# Side-chain substitutions in a minibinder for replication factor A protein 3

A tryptophan on a helix of replication factor A protein 3, from Dacrymycetaceae, marks the site that a 79-residue minibinder is designed to cover. Methionines and phenylalanines extend the nonpolar surface, and charged residues line its edges. Every structure and binding outcome here is computed rather than measured.

Target sequence: MDRPTPRINSKRMQYYVGQVVRMTGKLLRVNGDTAIIESTDGGNVEVRLSRDSHLSDPIVEIIGHVEDEHTLKMLTGSDMGSDVDLQTWDTMTELMHKFPEIFMEPDQAKPL

Starting binder sequence: SSAELAGLSPEERERRKQAGLREHEKEVKALIKKYRSMDPEVGRRQIRKFSKVFLIFADERPEVSPDLRAILARVLASQ

The binder's second helix lies against target W89 and M92, while its first meets target F99 and I102. Each round makes one substitution in the best design so far, and only predicted improvements are carried forward.

## Round 1: E60D

Binder E60, in the second helix, forms salt bridges with target R7 and R22. Applied to this binder, E60D is predicted to be about neutral for binding. The shorter aspartate gives up both partners and pairs with target R3, while binder K49 loses its bridge to target D85. Several arginines lie nearby, so an acid can probably change partners at little cost.

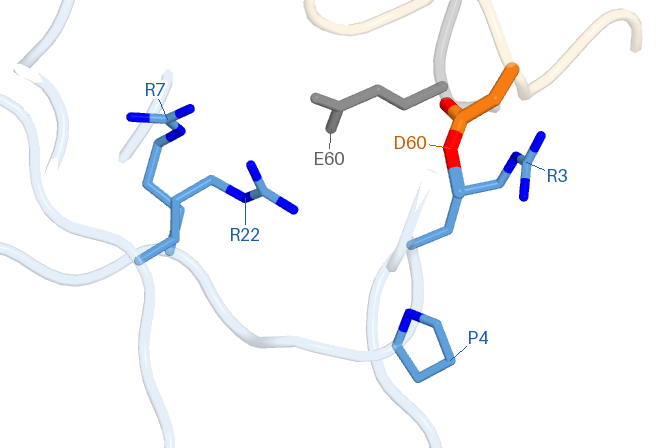
E60D near target R3, R7 and R22, with the old side chain gray, the new one orange and target residues blue. Each close-up shows one of several predicted models, with close polar atoms joined by dashes; the text goes by what most predictions agree on, which may be fewer bonds.

## Round 2: L5K

Binder L5, in the N-terminal loop, rests against target P100 and E101. The binding outlook for L5K is likely negative. Lysine finds no lasting partner, despite that glutamate, and binder S2 stops packing against target A109. Leucine's nonpolar contact probably helps hold the loop in place.

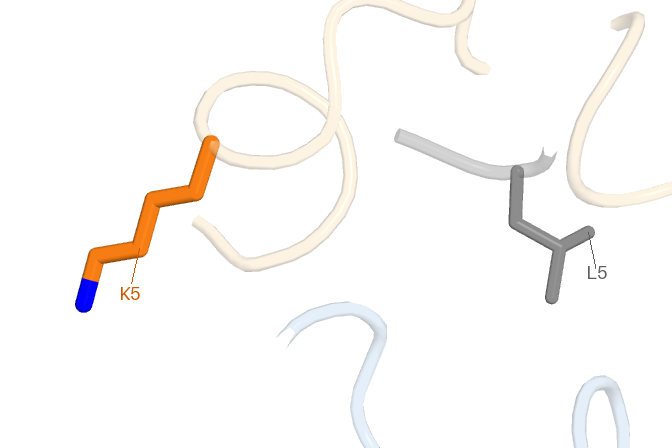
L5K, with the old binder superimposed on the new pose and no target residue near enough to draw.

## Round 3: S2M

In the same loop, binder S2 touches target A109 and hydrogen-bonds to its backbone. S2M is expected to leave affinity about as it is. Methionine cannot make the side-chain hydrogen bond, but it contacts both target P100 and A109. The added packing may offset the lost bond.

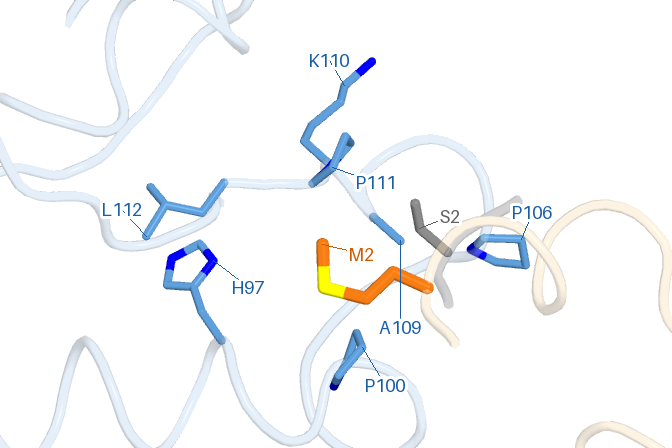
S2M among target residues including P100, P106 and A109.

## Round 4: F57R

Binder F57, in the second helix, sits among target R7, W89, M92, T93 and M96. Introduce F57R and the prediction is a steep decline in binding. The arginine lies close to the like charge of target R7, the binder shifts, and contacts as distant as binder L5 with target P100 disappear. Lost aromatic packing and charge repulsion probably both contribute.

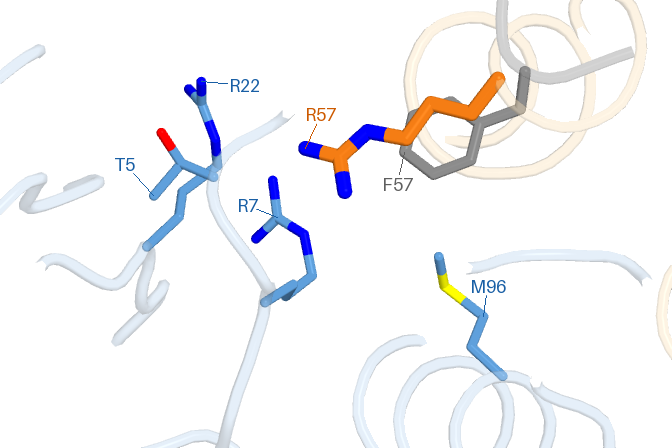
F57R near target R7, R22 and M96, with the old binder superimposed on the new pose.

## Round 5: E60K

Binder E60 still pairs with target R7 and R22, and lysine reverses its charge. E60K is predicted to be strongly unfavorable for binding. The variant has no reliable pose, so its contacts cannot be described. Since aspartate is tolerated, the likely explanation is that this arginine-rich edge accepts an acid and repels a base.

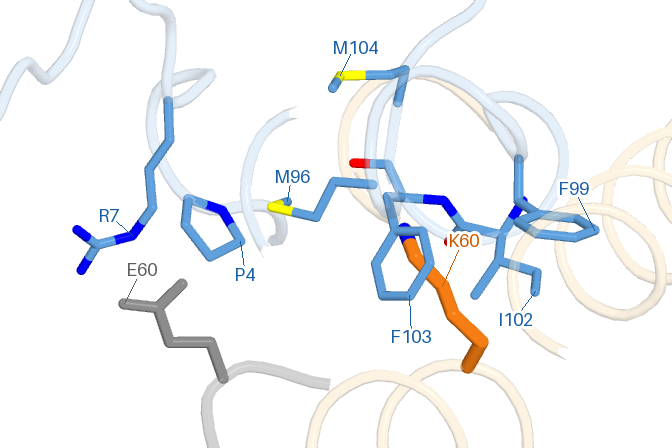
E60K superimposed on the earlier design's pose, near target P4, R7, M96 and F103.

## Round 6: R16A

Binder R16, in the first helix, only grazes target E101. With R16A, predicted binding is enhanced, and this variant becomes the best design so far. Alanine is equally peripheral, but contacts move elsewhere: binder E63 reaches target I102, binder F57 exchanges target R7 and T93 for F103, and binder E60 nears the like charge of target E61. These changes do not clearly explain the gain, although alanine's preference for helices may help.

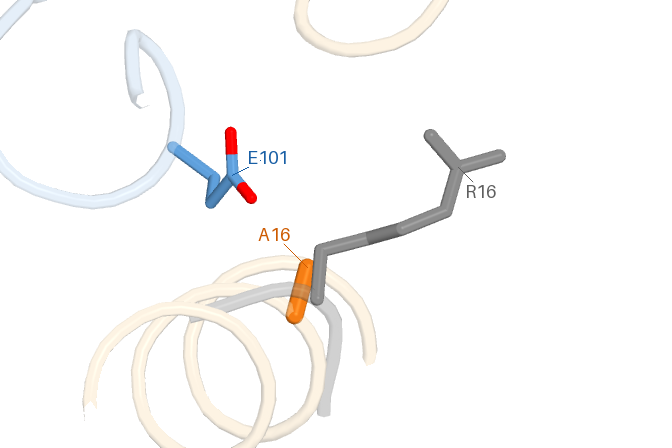
R16A beside target E101.

## Round 7: L21M

Binder L21, also in the first helix, lies against target I102. Applied to the R16A design, L21M is predicted to be detrimental to binding. Methionine keeps that contact, but binder E60 loses its salt bridges to target R7 and R22. The more flexible side chain may seat the binder differently, though the local contact does not show why.

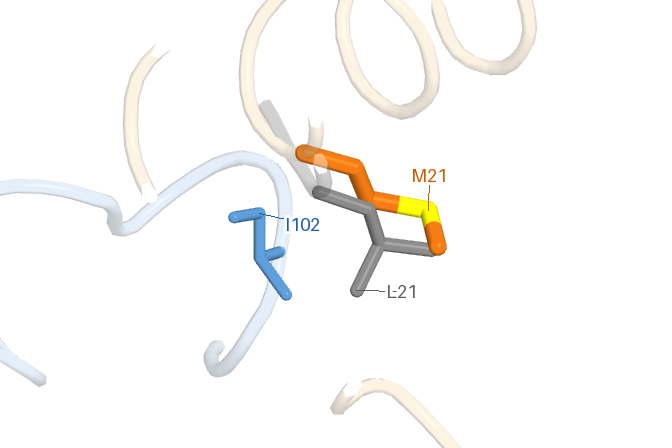
L21M beside target I102.

## Round 8: F57Y

Binder F57 now contacts target M92, M96 and F103, and tyrosine adds a hydroxyl to its ring. The binding outlook for F57Y is likely strongly negative. The ring keeps those neighbors, while binder E63 loses target I102 and F103. The hydroxyl may be costly to bury among nonpolar groups. Together with F57R, this suggests that the position tolerates polarity poorly.

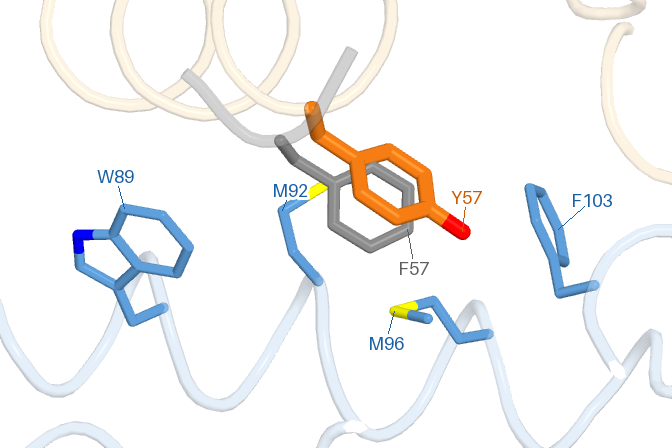
F57Y among target W89, M92, M96 and F103.

## Round 9: K49H

Binder K49, in the second helix, touches target D85 and T88 and forms a salt bridge with D85. K49H is expected to weaken affinity. Histidine touches both residues but makes no salt bridge, probably because it is shorter and mostly uncharged at neutral pH. Binder F57 also trades target F103 for R7, and binder E63 loses its packing.

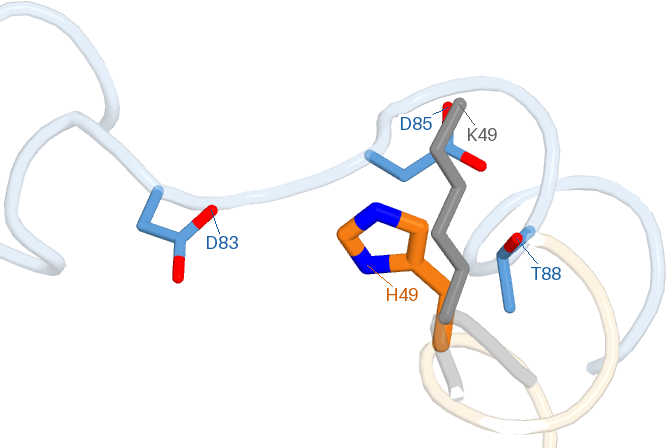
K49H near target D83, D85 and T88.

## Round 10: A6Y

Binder A6, in the N-terminal loop, makes only glancing contact with target P106. Introduce A6Y and the predicted result is a decline in binding. The large ring merely brushes target P111, while binder F57 and E63 both lose target F103. The added bulk seems to find no useful surface, but its link to those distant changes is unclear.

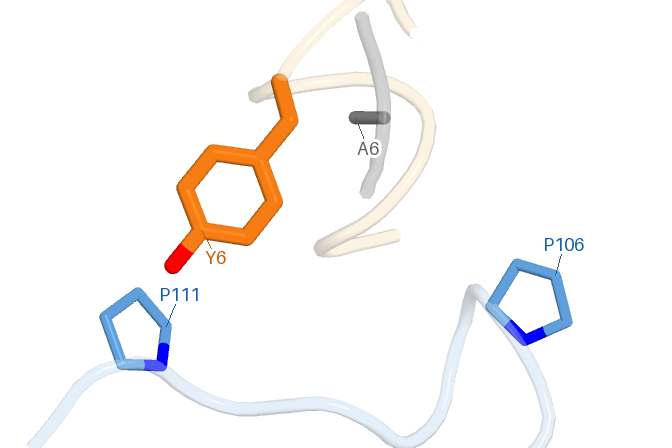
A6Y near target P106 and P111.

## Round 11: E27W

Binder E27, in the first helix, lies against target L95, K98 and F99 and forms a salt bridge with K98. E27W is predicted to be highly unfavorable for binding. Tryptophan instead contacts target T88, T91, M92 and L95, and the binder moves. The bridge to K98 disappears, as does that between binder K49 and target D85. The ring probably cannot fit the original arrangement, and its new packing does not repay these losses.

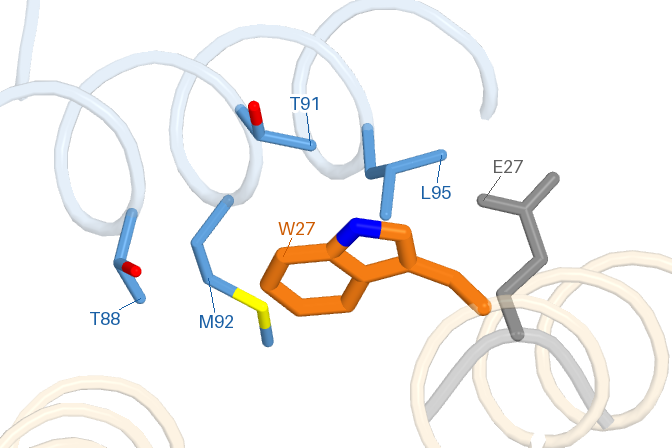
E27W near target T88, T91, M92 and L95, with the old binder superimposed on the new pose.

## Round 12: I56L

Binder I56, in the second helix, rests on target W89. With I56L, predicted binding is diminished. Leucine still meets the tryptophan, but binder F50 loses target T88 and M92, and binder F57 trades target F103 for R7. The two isomers branch at different carbons, which may be enough to alter how the helix sits.

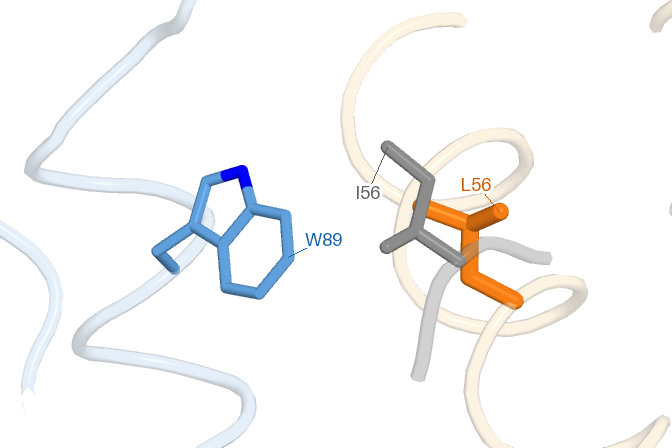
I56L against target W89.

## Round 13: V53I

One turn earlier in that helix, binder V53 contacts target T88, W89 and M92. Applied to this binder, V53I is predicted to be beneficial for binding, making R16A+V53I the best design so far. Isoleucine keeps the same neighbors, and binder F57 regains target R7 and T93 while releasing F103. Binder E63 leaves target I102 and lies near the like charge of target E105. The extra carbon probably fills the space beside the tryptophan more completely while preserving valine's branching.

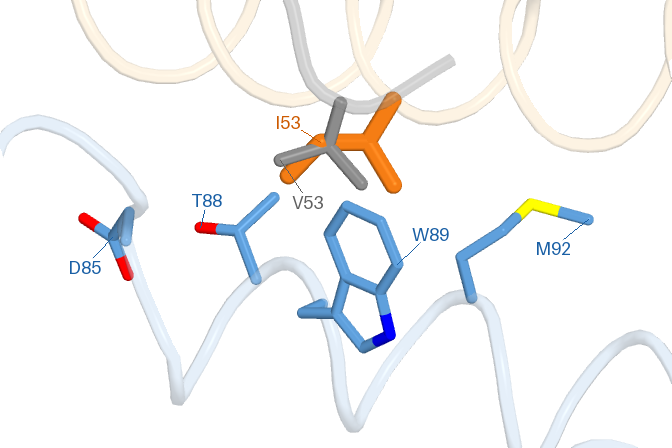
V53I among target D85, T88, W89 and M92.

## Round 14: K49R

Binder K49 still forms its salt bridge with target D85, and arginine conserves its charge. The binding outlook for K49R is likely negative. Arginine touches D85 without forming the bridge, and binder L68 loses target I102. Histidine also misses this bridge, so lysine's particular reach and geometry appear to matter as well as its charge.

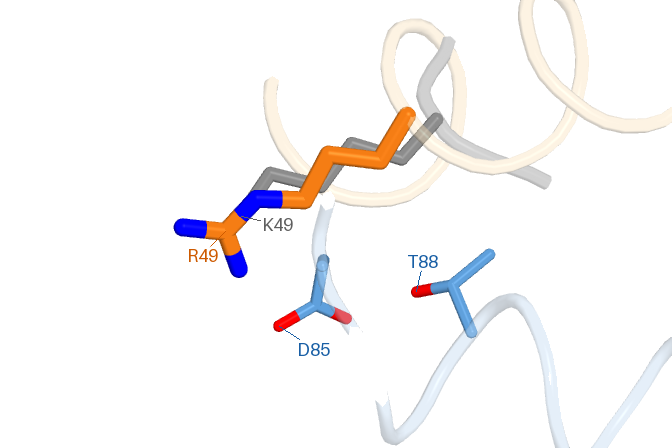
K49R near target D85 and T88.

## Round 15: E23F

Binder E23, in the first helix, lies against target F99. E23F is expected to weaken affinity greatly. Although two aromatic rings can pack well together, this variant yields no dependable pose. There are thus no contacts to explain the loss, and crowding by the rigid ring is only one possibility.

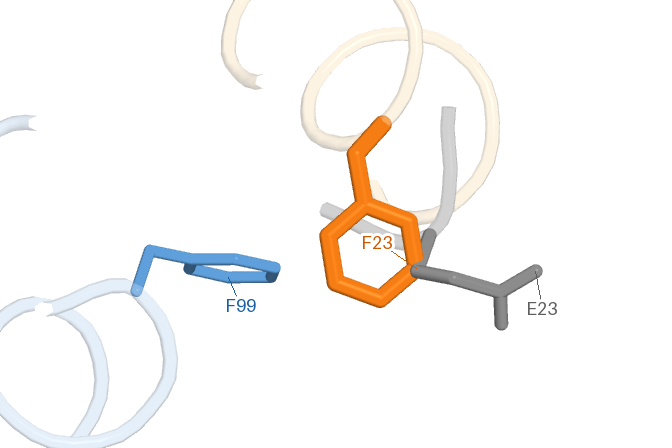
E23F beside target F99.

## Round 16: K17Y

Binder K17, in the first helix, skims target E101 and I102. Introduce K17Y and the prediction is essentially no shift in binding. Tyrosine settles against target I102 as binder V64 loses contact with it, so one contact may simply replace another. The substitution is not carried forward.

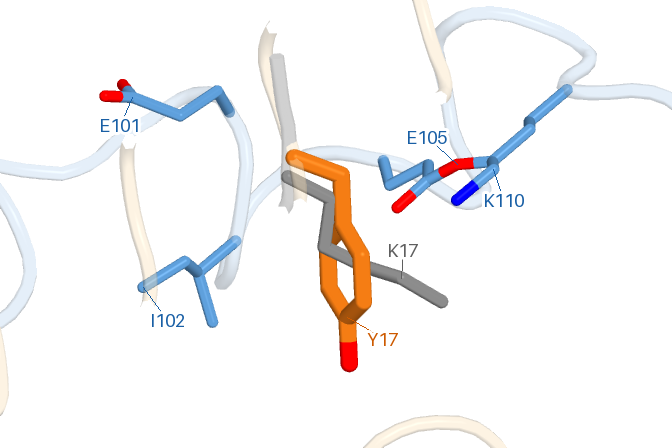
K17Y near target E101, I102, E105 and K110.

## The resulting design

The best design overall is R16A+V53I. It has a confidently modelled interface and is predicted to bind far better than the starting binder.

Final binder sequence: SSAELAGLSPEERERAKQAGLREHEKEVKALIKKYRSMDPEVGRRQIRKFSKIFLIFADERPEVSPDLRAILARVLASQ

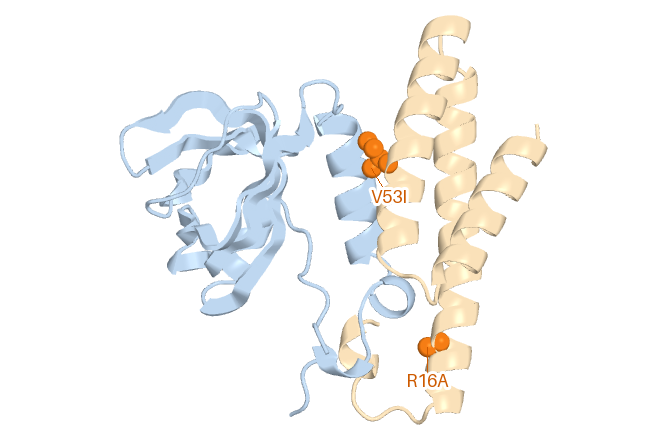
The final complex, with the target pale blue, the binder pale orange and the side chains changed by R16A+V53I as orange spheres.

## What this target wants from a binder

The predictions favor a closely fitted nonpolar core around target W89, M92 and M96. Binder F50, I53, F54, I56 and F57 supply it, with isoleucine preferred at 53 and 56 and phenylalanine at 57. Binder L21, H24, V64 and L68 cover the adjoining patch of target F99, I102 and F103, while binder L5 rests on target P100. Of these residues, F50, F54, H24, V64 and L68 are never varied, so their roles are inferred from contacts alone.

At the edges, the predictions favor complementary charges: glutamate at binder 27 for target K98, lysine at binder 49 for target D85, and an acid at binder 60 for the target's arginines. Alanine is preferred to arginine at binder 16, and binder positions 2 and 17 tolerate the larger residues tried.

The changes predicted to cost most are a polar or charged group at binder 57, a positive charge at 60, and an aromatic ring in place of glutamate at 23 or 27. Lysine at binder 5 and tyrosine at 6 are also disfavored. Even conservative exchanges at binder 21, 49 and 56 lower predicted binding, so side-chain shape deserves as much attention as chemical class.